The site on the phosphohistidine phosphatase SixA, from Gammaproteobacteria, posed a problem of mixed chemistry. Its mostly helical surface placed the nonpolar M35, F42, I65 and I69 among the acidic E39, E61 and D64 and the basic R31, R32 and K47. A binder had to cover the greasy side chains without stranding the charges around them. All structures and binding outcomes described here were computed, and none was measured.

The target sequence was: MNQLFLLRHAKSSWASNHLSDFDRPLNNRGRRNAMDLGESFFEKKLKIDHVLCSPSARTKETFDIIQSISNFALDHKFIDSIYHSSVGNLIEILSQINLETTSVMIIGHNPSMHLMTELLVNQTIDKFPTCALAQIKIVDSWDKLRKHQNKLINFRKPKK

The starting design was a 91-residue minibinder: MEKIERDDNIYQYDKIIVRKEPERNRIMIVYRKSPVYVSIEVENFEKFKNAVEEGLSDEELIKLFSKYFALEEEDLKIFLKVFRFLLKILQ

The predicted pose of the binder on its target:
């Protein structure tokens, strides 16, 4: 029973004009939201076989905070092409995963987190805010991801 | 203060979570219910420890920390308190 988790990075700072988009850090609300998610993972004893994360500052910091609280990722990789990724590229990345893998998380950016979720499940998601997490049950294998046939098990938004 | 082992390499002291990353010689510190999160290379941890032991003022220590962490001054003050506490209990 394969599960895909799609996590949009936590809220980033707009405070510094001299930082590139790649280097923008989380803001204080984003750090608190990531900490809350990390506590949720710890309480649920959630372990993810592979976490595939964009290498930007905000996605790395989101991952690092959650991992520091929960050890949720059994393995992780930073993959350059997840930054500014298309949905098609995300599907290609997943198609190359060991087929015995039972859980994968992608930590990335909108619009691809939002669009990927809607592509895989047959329902519209009104908003995919920062630090939101979609949990999807995959009905086939990682190399045969079906459009619109997978099940949204849970969609978690951060608390205000 | 009671030490709780949350998981492999993750230790909790009340609101403080410390994660050790031995393969990268890094220490991560989370102070819950605040935005304080830092990732520290072990050599910089020792530099900070030495600065505390040498008697640098809170203002001097906050200035030192600001070169390493993207935290506002108010949160650096919180981190300083956390760091002093950790030095006492990690002896």
């Amino acid at each position: 029973m394969n599960q895909l988790f799609l996590l949009r990075h936590a809220k980033s700072s707009w405070a510094s004009n001299h930082l590139s988009d790649f280097d923008r850090p989380l803001n204080n609300r984003g750090r608190r939201n990531a900490m809350d998610l990390g506590e949720s993972f710890f309480e649920k004893k959630l372990k993810i076989d592979h976490v595939l994360c964009s290498p930007s500052a905000r996605t790395k910091e989101t991952f690092d905070i959650i991992q520091s609280i929960s050890n949720f990722a059994l393995d992780h990789k930073f993959i350059d092409s997840i930054y500014h990724s298309s949905v098609g590229n995300l599907i290609e990345i997943l198609s190359q995963i060991n087929l015995e893998t039972t859980s994968v998380m992608i930590i990335g950016h909108n619009p691809s987190m939002h669009l990927m979720t809607e592509l895989l499940v047959n329902q519209t998601i009104d908003k995919f805010p920062t630090c939101a997490l979609a949990q999807i049950k995959i009905v086939d294998s990682w190399d045969k991801l079906r459009k619109h046939q997978n099940k949204l098990i849970n969609f978690r938004k951060p608390k205000k | 203060m009671e030490k709780i082992e949350r998981d492999d390499n993750i230790y909790q002291y009340d609101k403080i979570i410390v994660r050790k990353e031995p393969e990268r010689n890094r220490i991560m510190i989370v102070y819950r219910k605040s935005p304080v999160y830092v990732s520290i290379e072990v050599e910089n941890f020792e530099k900070f420890k030495n600065a505390v032991e040498e008697g640098l003022s809170d203002e001097e220590l906050i200035k030192l920390f600001s070169k390493y962490f993207a935290l506002e001054e108010e949160d650096l003050k919180i981190f300083l308190k956390v760091f002093r506490f950790l030095l006492k209990i990690l002896q």

The binder met the site with a set of strands and their connecting loops. Its R6, D7 and R32 formed salt bridges, while I10, I17, V30 and Y37 supplied packing. Each variant was made from the best design so far, called the reference, and was compared with it.

The first variant changed I to L at position 10 and V to W at position 30, and predicted binding was greatly reduced. No reliable binding arrangement emerged. In the reference, binder I10 on the second strand had rested against target S70 and N71, and V30 on the fourth strand against target M35 and I69. A tryptophan may have been too bulky for a space that suited valine, but the two mutations could not be judged separately.

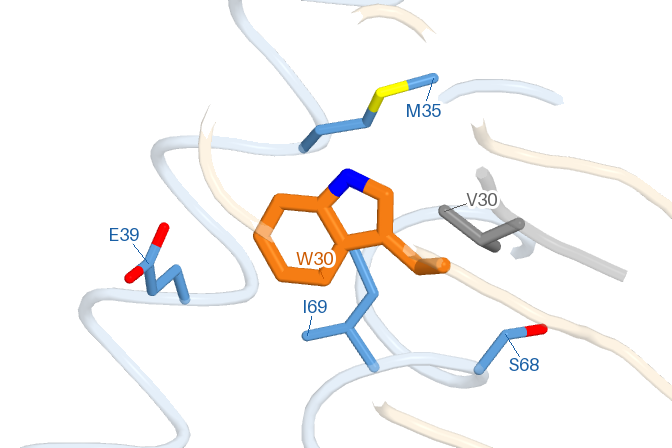
V to W at position 30 is shown near target M35, E39, S68 and I69, with the old side chain gray, the new one orange and target residues blue. Each close-up shows one of several predicted models, with close polar atoms joined by dashes; the description keeps to bonds found in a majority of the models.

Changing Y to F at position 37 improved predicted binding. On the binder's fifth strand, tyrosine had packed against target E61 and I65; phenylalanine kept both and also touched D64. The mutation removed only a hydroxyl, a group that is costly to bury without a good hydrogen-bond partner. A plain ring probably fitted better against I65 and the carbon portions of the acidic side chains. This variant became the reference.

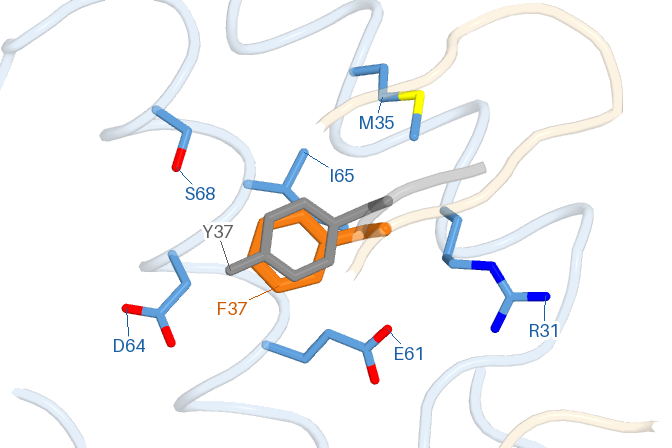
Y to F at position 37 is shown with target M35, E61, D64 and I65.

Replacing R with K at position 6 was expected to hurt badly, and left the complex without a dependable pose. Binder R6, on the first strand, had formed a salt bridge with target E39, lain against F42 and donated a hydrogen bond to the backbone of I69. Lysine kept the charge but lacked arginine's broad, flat guanidinium group, which can serve several partners at once. Positive charge alone was apparently not enough.

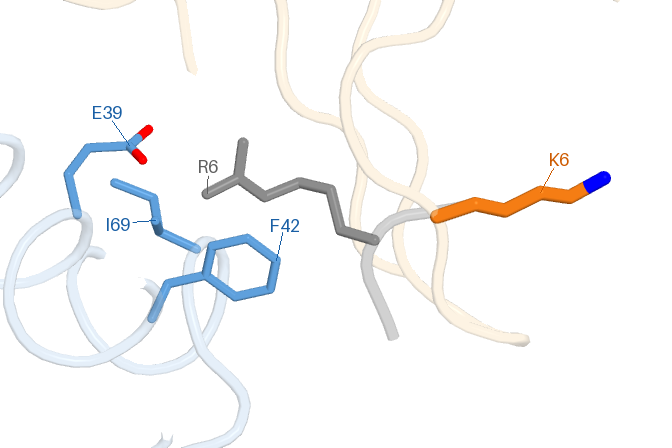
R to K at position 6 is overlaid on the reference pose, beside target E39, F42 and I69.

With D to A at position 8 and I to L at position 10, predicted binding was reduced. The binder's loop residue 8 still hydrogen-bonded to target N71, since that bond used its backbone. L10 packed against target I69 and S70, where isoleucine had touched S70 and N71. Farther off, binder M28 lost target S68, A70 lost target P25, and P35 lost its backbone hydrogen bond to target R31. This suggested a small shift of the whole binder, which either mutation might have caused.

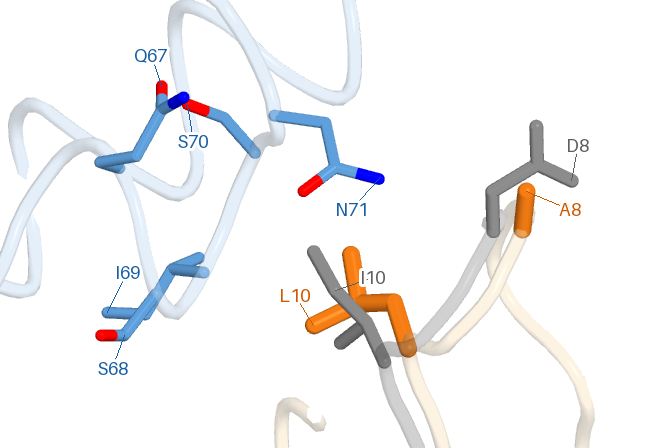
D to A at position 8 and I to L at position 10 are shown along target Q67 to N71.

The next variant combined R to Q at position 6 with D to E at position 7, and predicted binding fell sharply. The binder could no longer be placed with confidence. Glutamine had no charge to offer target E39, while glutamate lengthened a side chain that had paired with target K47 and packed against N71. Given the lysine result, losing R6 could have been sufficient, so little was learned about position 7.

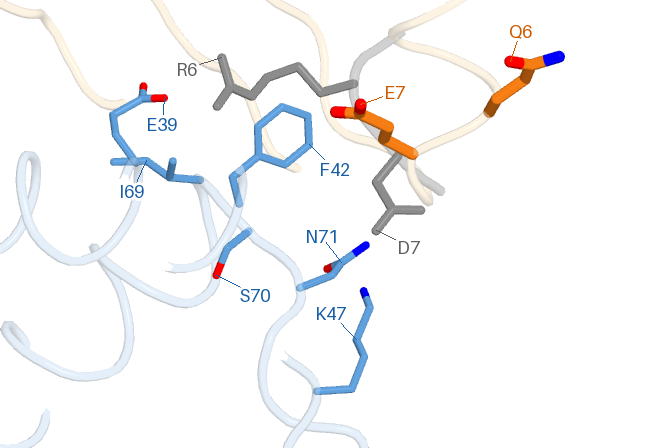
R to Q at position 6 and D to E at position 7 are overlaid on the reference pose near target E39, F42, K47 and N71.

Mutating R to Y at position 32 together with F to Q at position 37 was expected to hurt severely. No convincing complex was obtained. In the reference, the binder's loop residue R32 had lain on target M35 and formed salt bridges with D36 and E39, which tyrosine could not reproduce. Glutamine, meanwhile, put a polar amide where a ring had covered target I65. Either change, or both, could have been responsible.

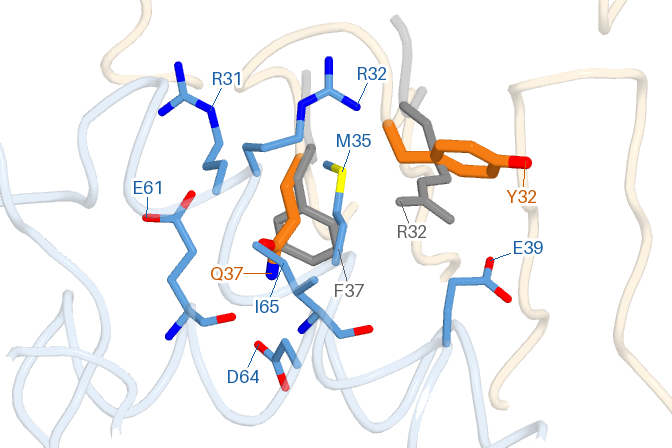
R to Y at position 32 and F to Q at position 37 are overlaid on the reference pose among target M35, E39, E61, D64 and I65.

R to I at position 32, paired with P to A at position 35, left predicted binding essentially unchanged. Binder I32 lost the salt bridges and only grazed target R32 and M35. In the same loop, A35 gave up proline's packing on target N28 and R31, but kept its backbone hydrogen bond to R31 and its packing on target R32 and M35. The salt bridges were thus dispensable in this combination, perhaps because exposed ion pairs gain little over contact with water. The reference was retained.

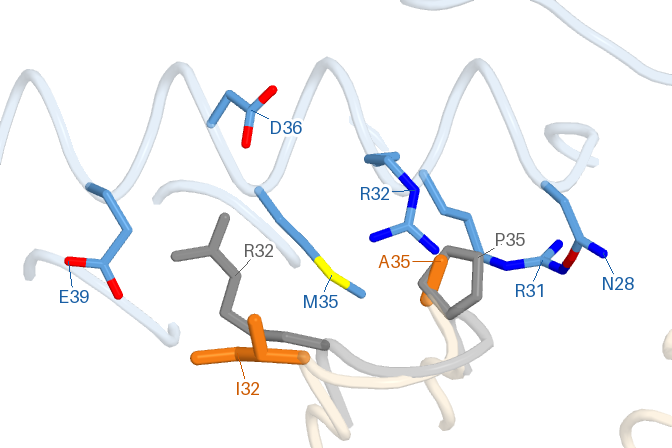
R to I at position 32 and P to A at position 35 are shown with target N28, R31, R32, M35, D36 and E39.

A single mutation, I to Q at position 10, strongly reduced predicted binding. Glutamine touched target I69 and made new hydrogen bonds to the backbone of S68 and I69, but isoleucine's packing on S70 and N71 disappeared. So did the backbone hydrogen bonds from binder D8 to target N71 and from binder P35 to target R31. The new polar contacts seemingly did not repay the loss of a branched, nonpolar side chain and the fit that came with it.

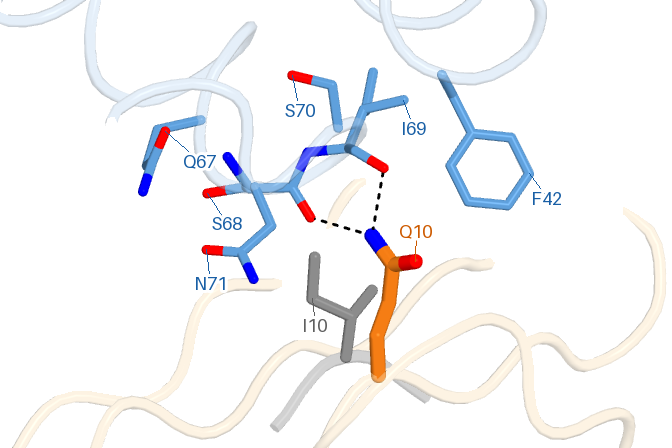
I to Q at position 10 is shown beside target F42 and Q67 to N71.

When F to Y at position 37 was combined with E to S at position 72, predicted binding declined. The restored tyrosine packed on target D64 and I65 but not E61. The binder's loop residue E72 had only brushed target A15, and serine made no lasting contact. Binder M28 and A70 also came away from target S68 and P25, respectively. The result agreed with the earlier preference for phenylalanine, although S72 may have contributed.

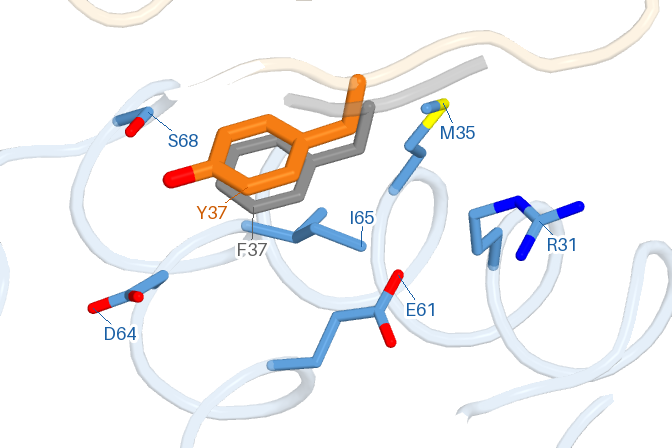
F to Y at position 37 is shown with target M35, E61, D64 and I65.

On its own, R to K at position 32 was expected to hurt. Lysine kept the salt bridge with target E39 but lost D36 and the packing on M35. Nearby, binder P35 lost its hydrogen bond to target R31 and its packing on target R32 and M35. The variant with I32 and A35 had preserved those contacts at position 35 and fared better without any salt bridge from position 32. The seating of the loop may therefore have mattered more than its charge.

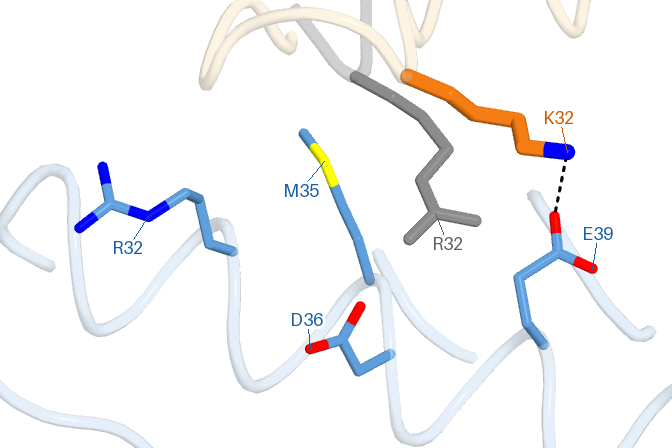
R to K at position 32 is shown near target R32, M35, D36 and E39.

K to E at position 15 and I to V at position 40 together made no appreciable difference to predicted binding. Neither binder position, one in a loop and the other on the fifth strand, had a persistent target contact before or after. Elsewhere, binder R24 gained a hydrogen bond to target H76, while V30 lost its packing on target I69. Even a charge reversal was tolerated in this pair, presumably because it lay away from the interface. The mutations were not carried forward.

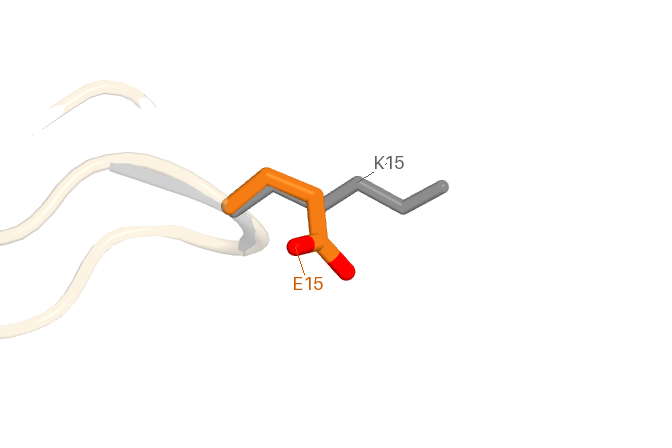
K to E at position 15 is shown, with no target residue close enough to be drawn.

Predicted binding dropped steeply with R to A at position 6 and R to Y at position 24, and no trustworthy pose remained. Alanine was too short to reach target E39, F42 or the I69 backbone as arginine had. Tyrosine removed the salt bridge between the binder's loop residue R24 and target D64. The outcome fitted the sensitivity of position 6 and left the separate importance of R24 unresolved.

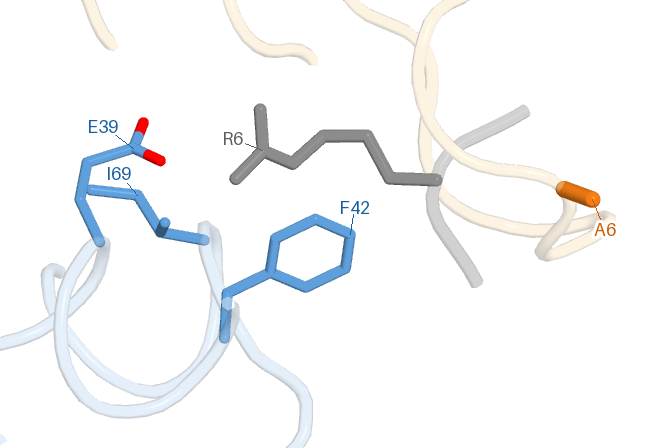
R to A at position 6 is overlaid on the reference pose, beside target E39, F42 and I69.

The mutation F to W at position 37 was expected to hurt considerably. Tryptophan kept the packing on target E61, D64 and I65 and extended it to R31, and binder A70 gained a backbone hydrogen bond to that same arginine. However, binder R32 and P35 both lost target M35, and P35 lost its hydrogen bond to R31. The larger ring probably made room for itself at the expense of the neighboring loop, showing how a residue can touch more of the target while the design as a whole suffers.

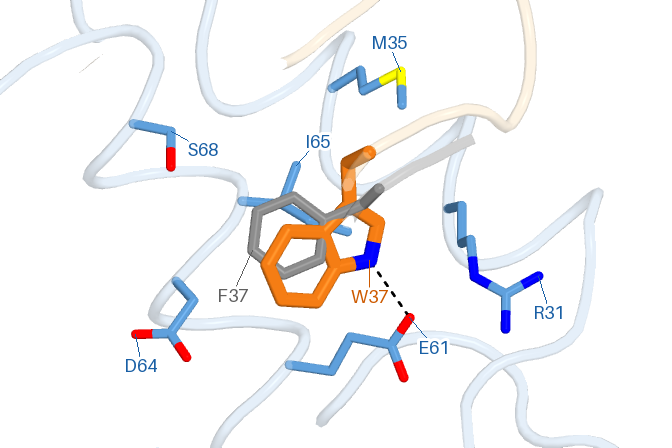
F to W at position 37 is shown among target R31, M35, E61, D64 and I65.

A variant carrying R to I at position 6 and F to E at position 37 had far weaker predicted binding. Its placement on the target was uncertain. Isoleucine could supply neither the salt bridge to target E39 nor the side-chain hydrogen bond to I69. Glutamate replaced the ring with a negative charge beside target E61 and D64, where repulsion was likely. Both changes were plausible liabilities, and their shares could not be separated.

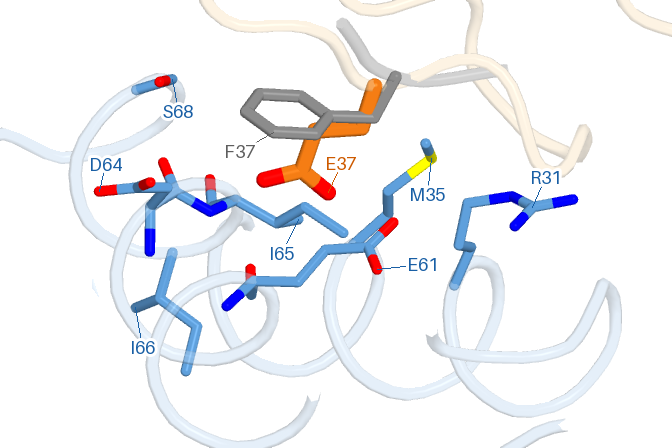
F to E at position 37 is overlaid on the reference pose near target E61, D64 and I65.

Combining I to Q at position 10 with P to A at position 35 greatly reduced predicted binding. Binder Q10 again touched target I69 and hydrogen-bonded to the backbone of S68 and I69, and D8 again lost its bond to target N71. Binder M28 also left target S68. A35 kept the backbone bond to target R31 and packed on target R31 and R32, but not N28 or M35. Q10 had been very damaging alone, and alanine did not rescue it.

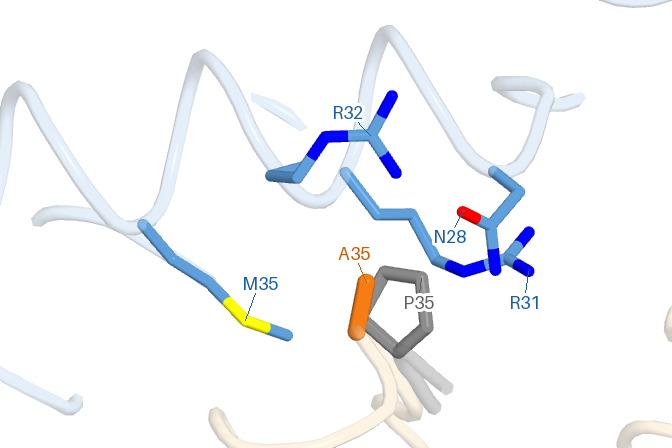
P to A at position 35 is shown with target N28, R31, R32 and M35.

Changing V to E at position 36 was expected to do great harm, and gave no well-defined complex. Binder V36, on the fifth strand, had made only glancing contact with target R31 and M35, so lost contacts hardly explained the result. Valine favors strand structure, and a longer, charged side chain may have disturbed the segment that presented P35 and F37.

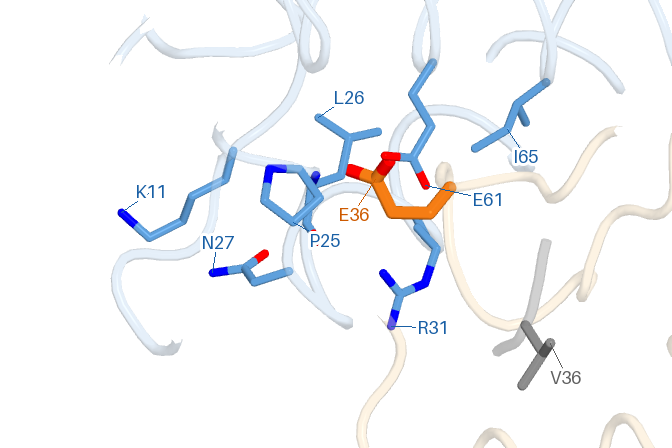
V to E at position 36 is overlaid on the reference pose near target P25, R31, E61 and I65.

With M to H at position 28 and N to D at position 50, predicted binding was improved. On the binder's fourth strand, H28 packed against target D64, whereas methionine had touched S68. Position 50, in the first helix, had no stable target contact in either form. Binder I10 gained packing on target S68, R19 exchanged its hydrogen bond to target N71 for one to S68, and R24 came to rest on target F78, while D8 lost its backbone bond to N71. A polar ring could suit the neighborhood of D64, but neither mutation was tested alone. This variant became the reference.

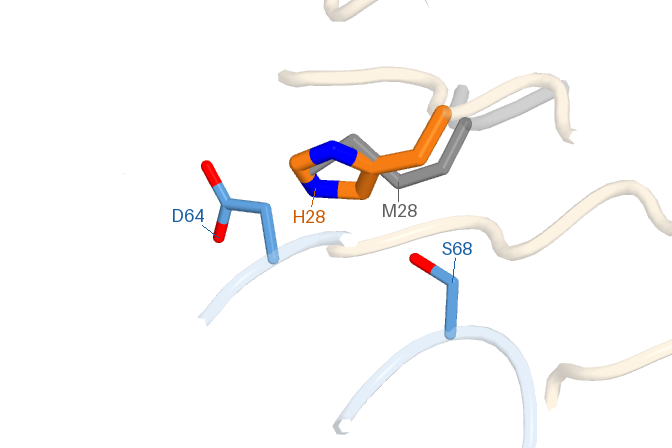
M to H at position 28 is shown beside target D64 and S68.

That reference was the best design overall, carrying Y to F at position 37, M to H at position 28 and N to D at position 50. Its predicted binding was much improved over the start, and its interface was modelled with confidence.

The final sequence was: MEKIERDDNIYQYDKIIVRKEPERNRIHIVYRKSPVFVSIEVENFEKFKDAVEEGLSDEELIKLFSKYFALEEEDLKIFLKVFRFLLKILQ

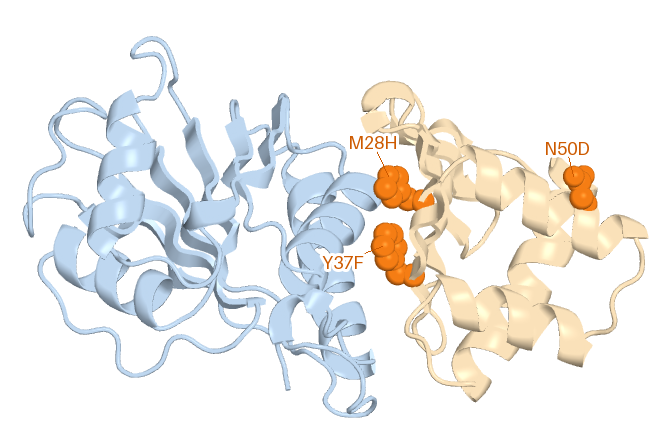
The whole final complex is shown with the target pale blue, the binder pale orange and the side chains that differ from the start as orange spheres.

For this target, the predictions favored arginine at binder position 6, where it joined target E39, F42 and the I69 backbone; every variant that replaced it, even with lysine, fared much worse. They favored isoleucine at position 10, near target S68 to N71, and phenylalanine at position 37, over target E61, D64 and I65. Valine was preferred to glutamate at position 36, and H28 with D50 was favored as a pair. Binder I17 and V30 covered target I69, with V30 also on M35, while salt bridges linked binder D7 to target K47, R19 and R24 to target D64, and D75 to target R31, though none of these residues was tested singly.

The loop at binder positions 32 to 35 allowed some freedom, apparently provided it stayed seated near target R31 and M35. The predictions argued against lysine at position 32, glutamine at position 10, and a hydroxyl or larger ring at position 37. Throughout, they favored side chains that fitted their own patch of the target without unsettling their neighbors.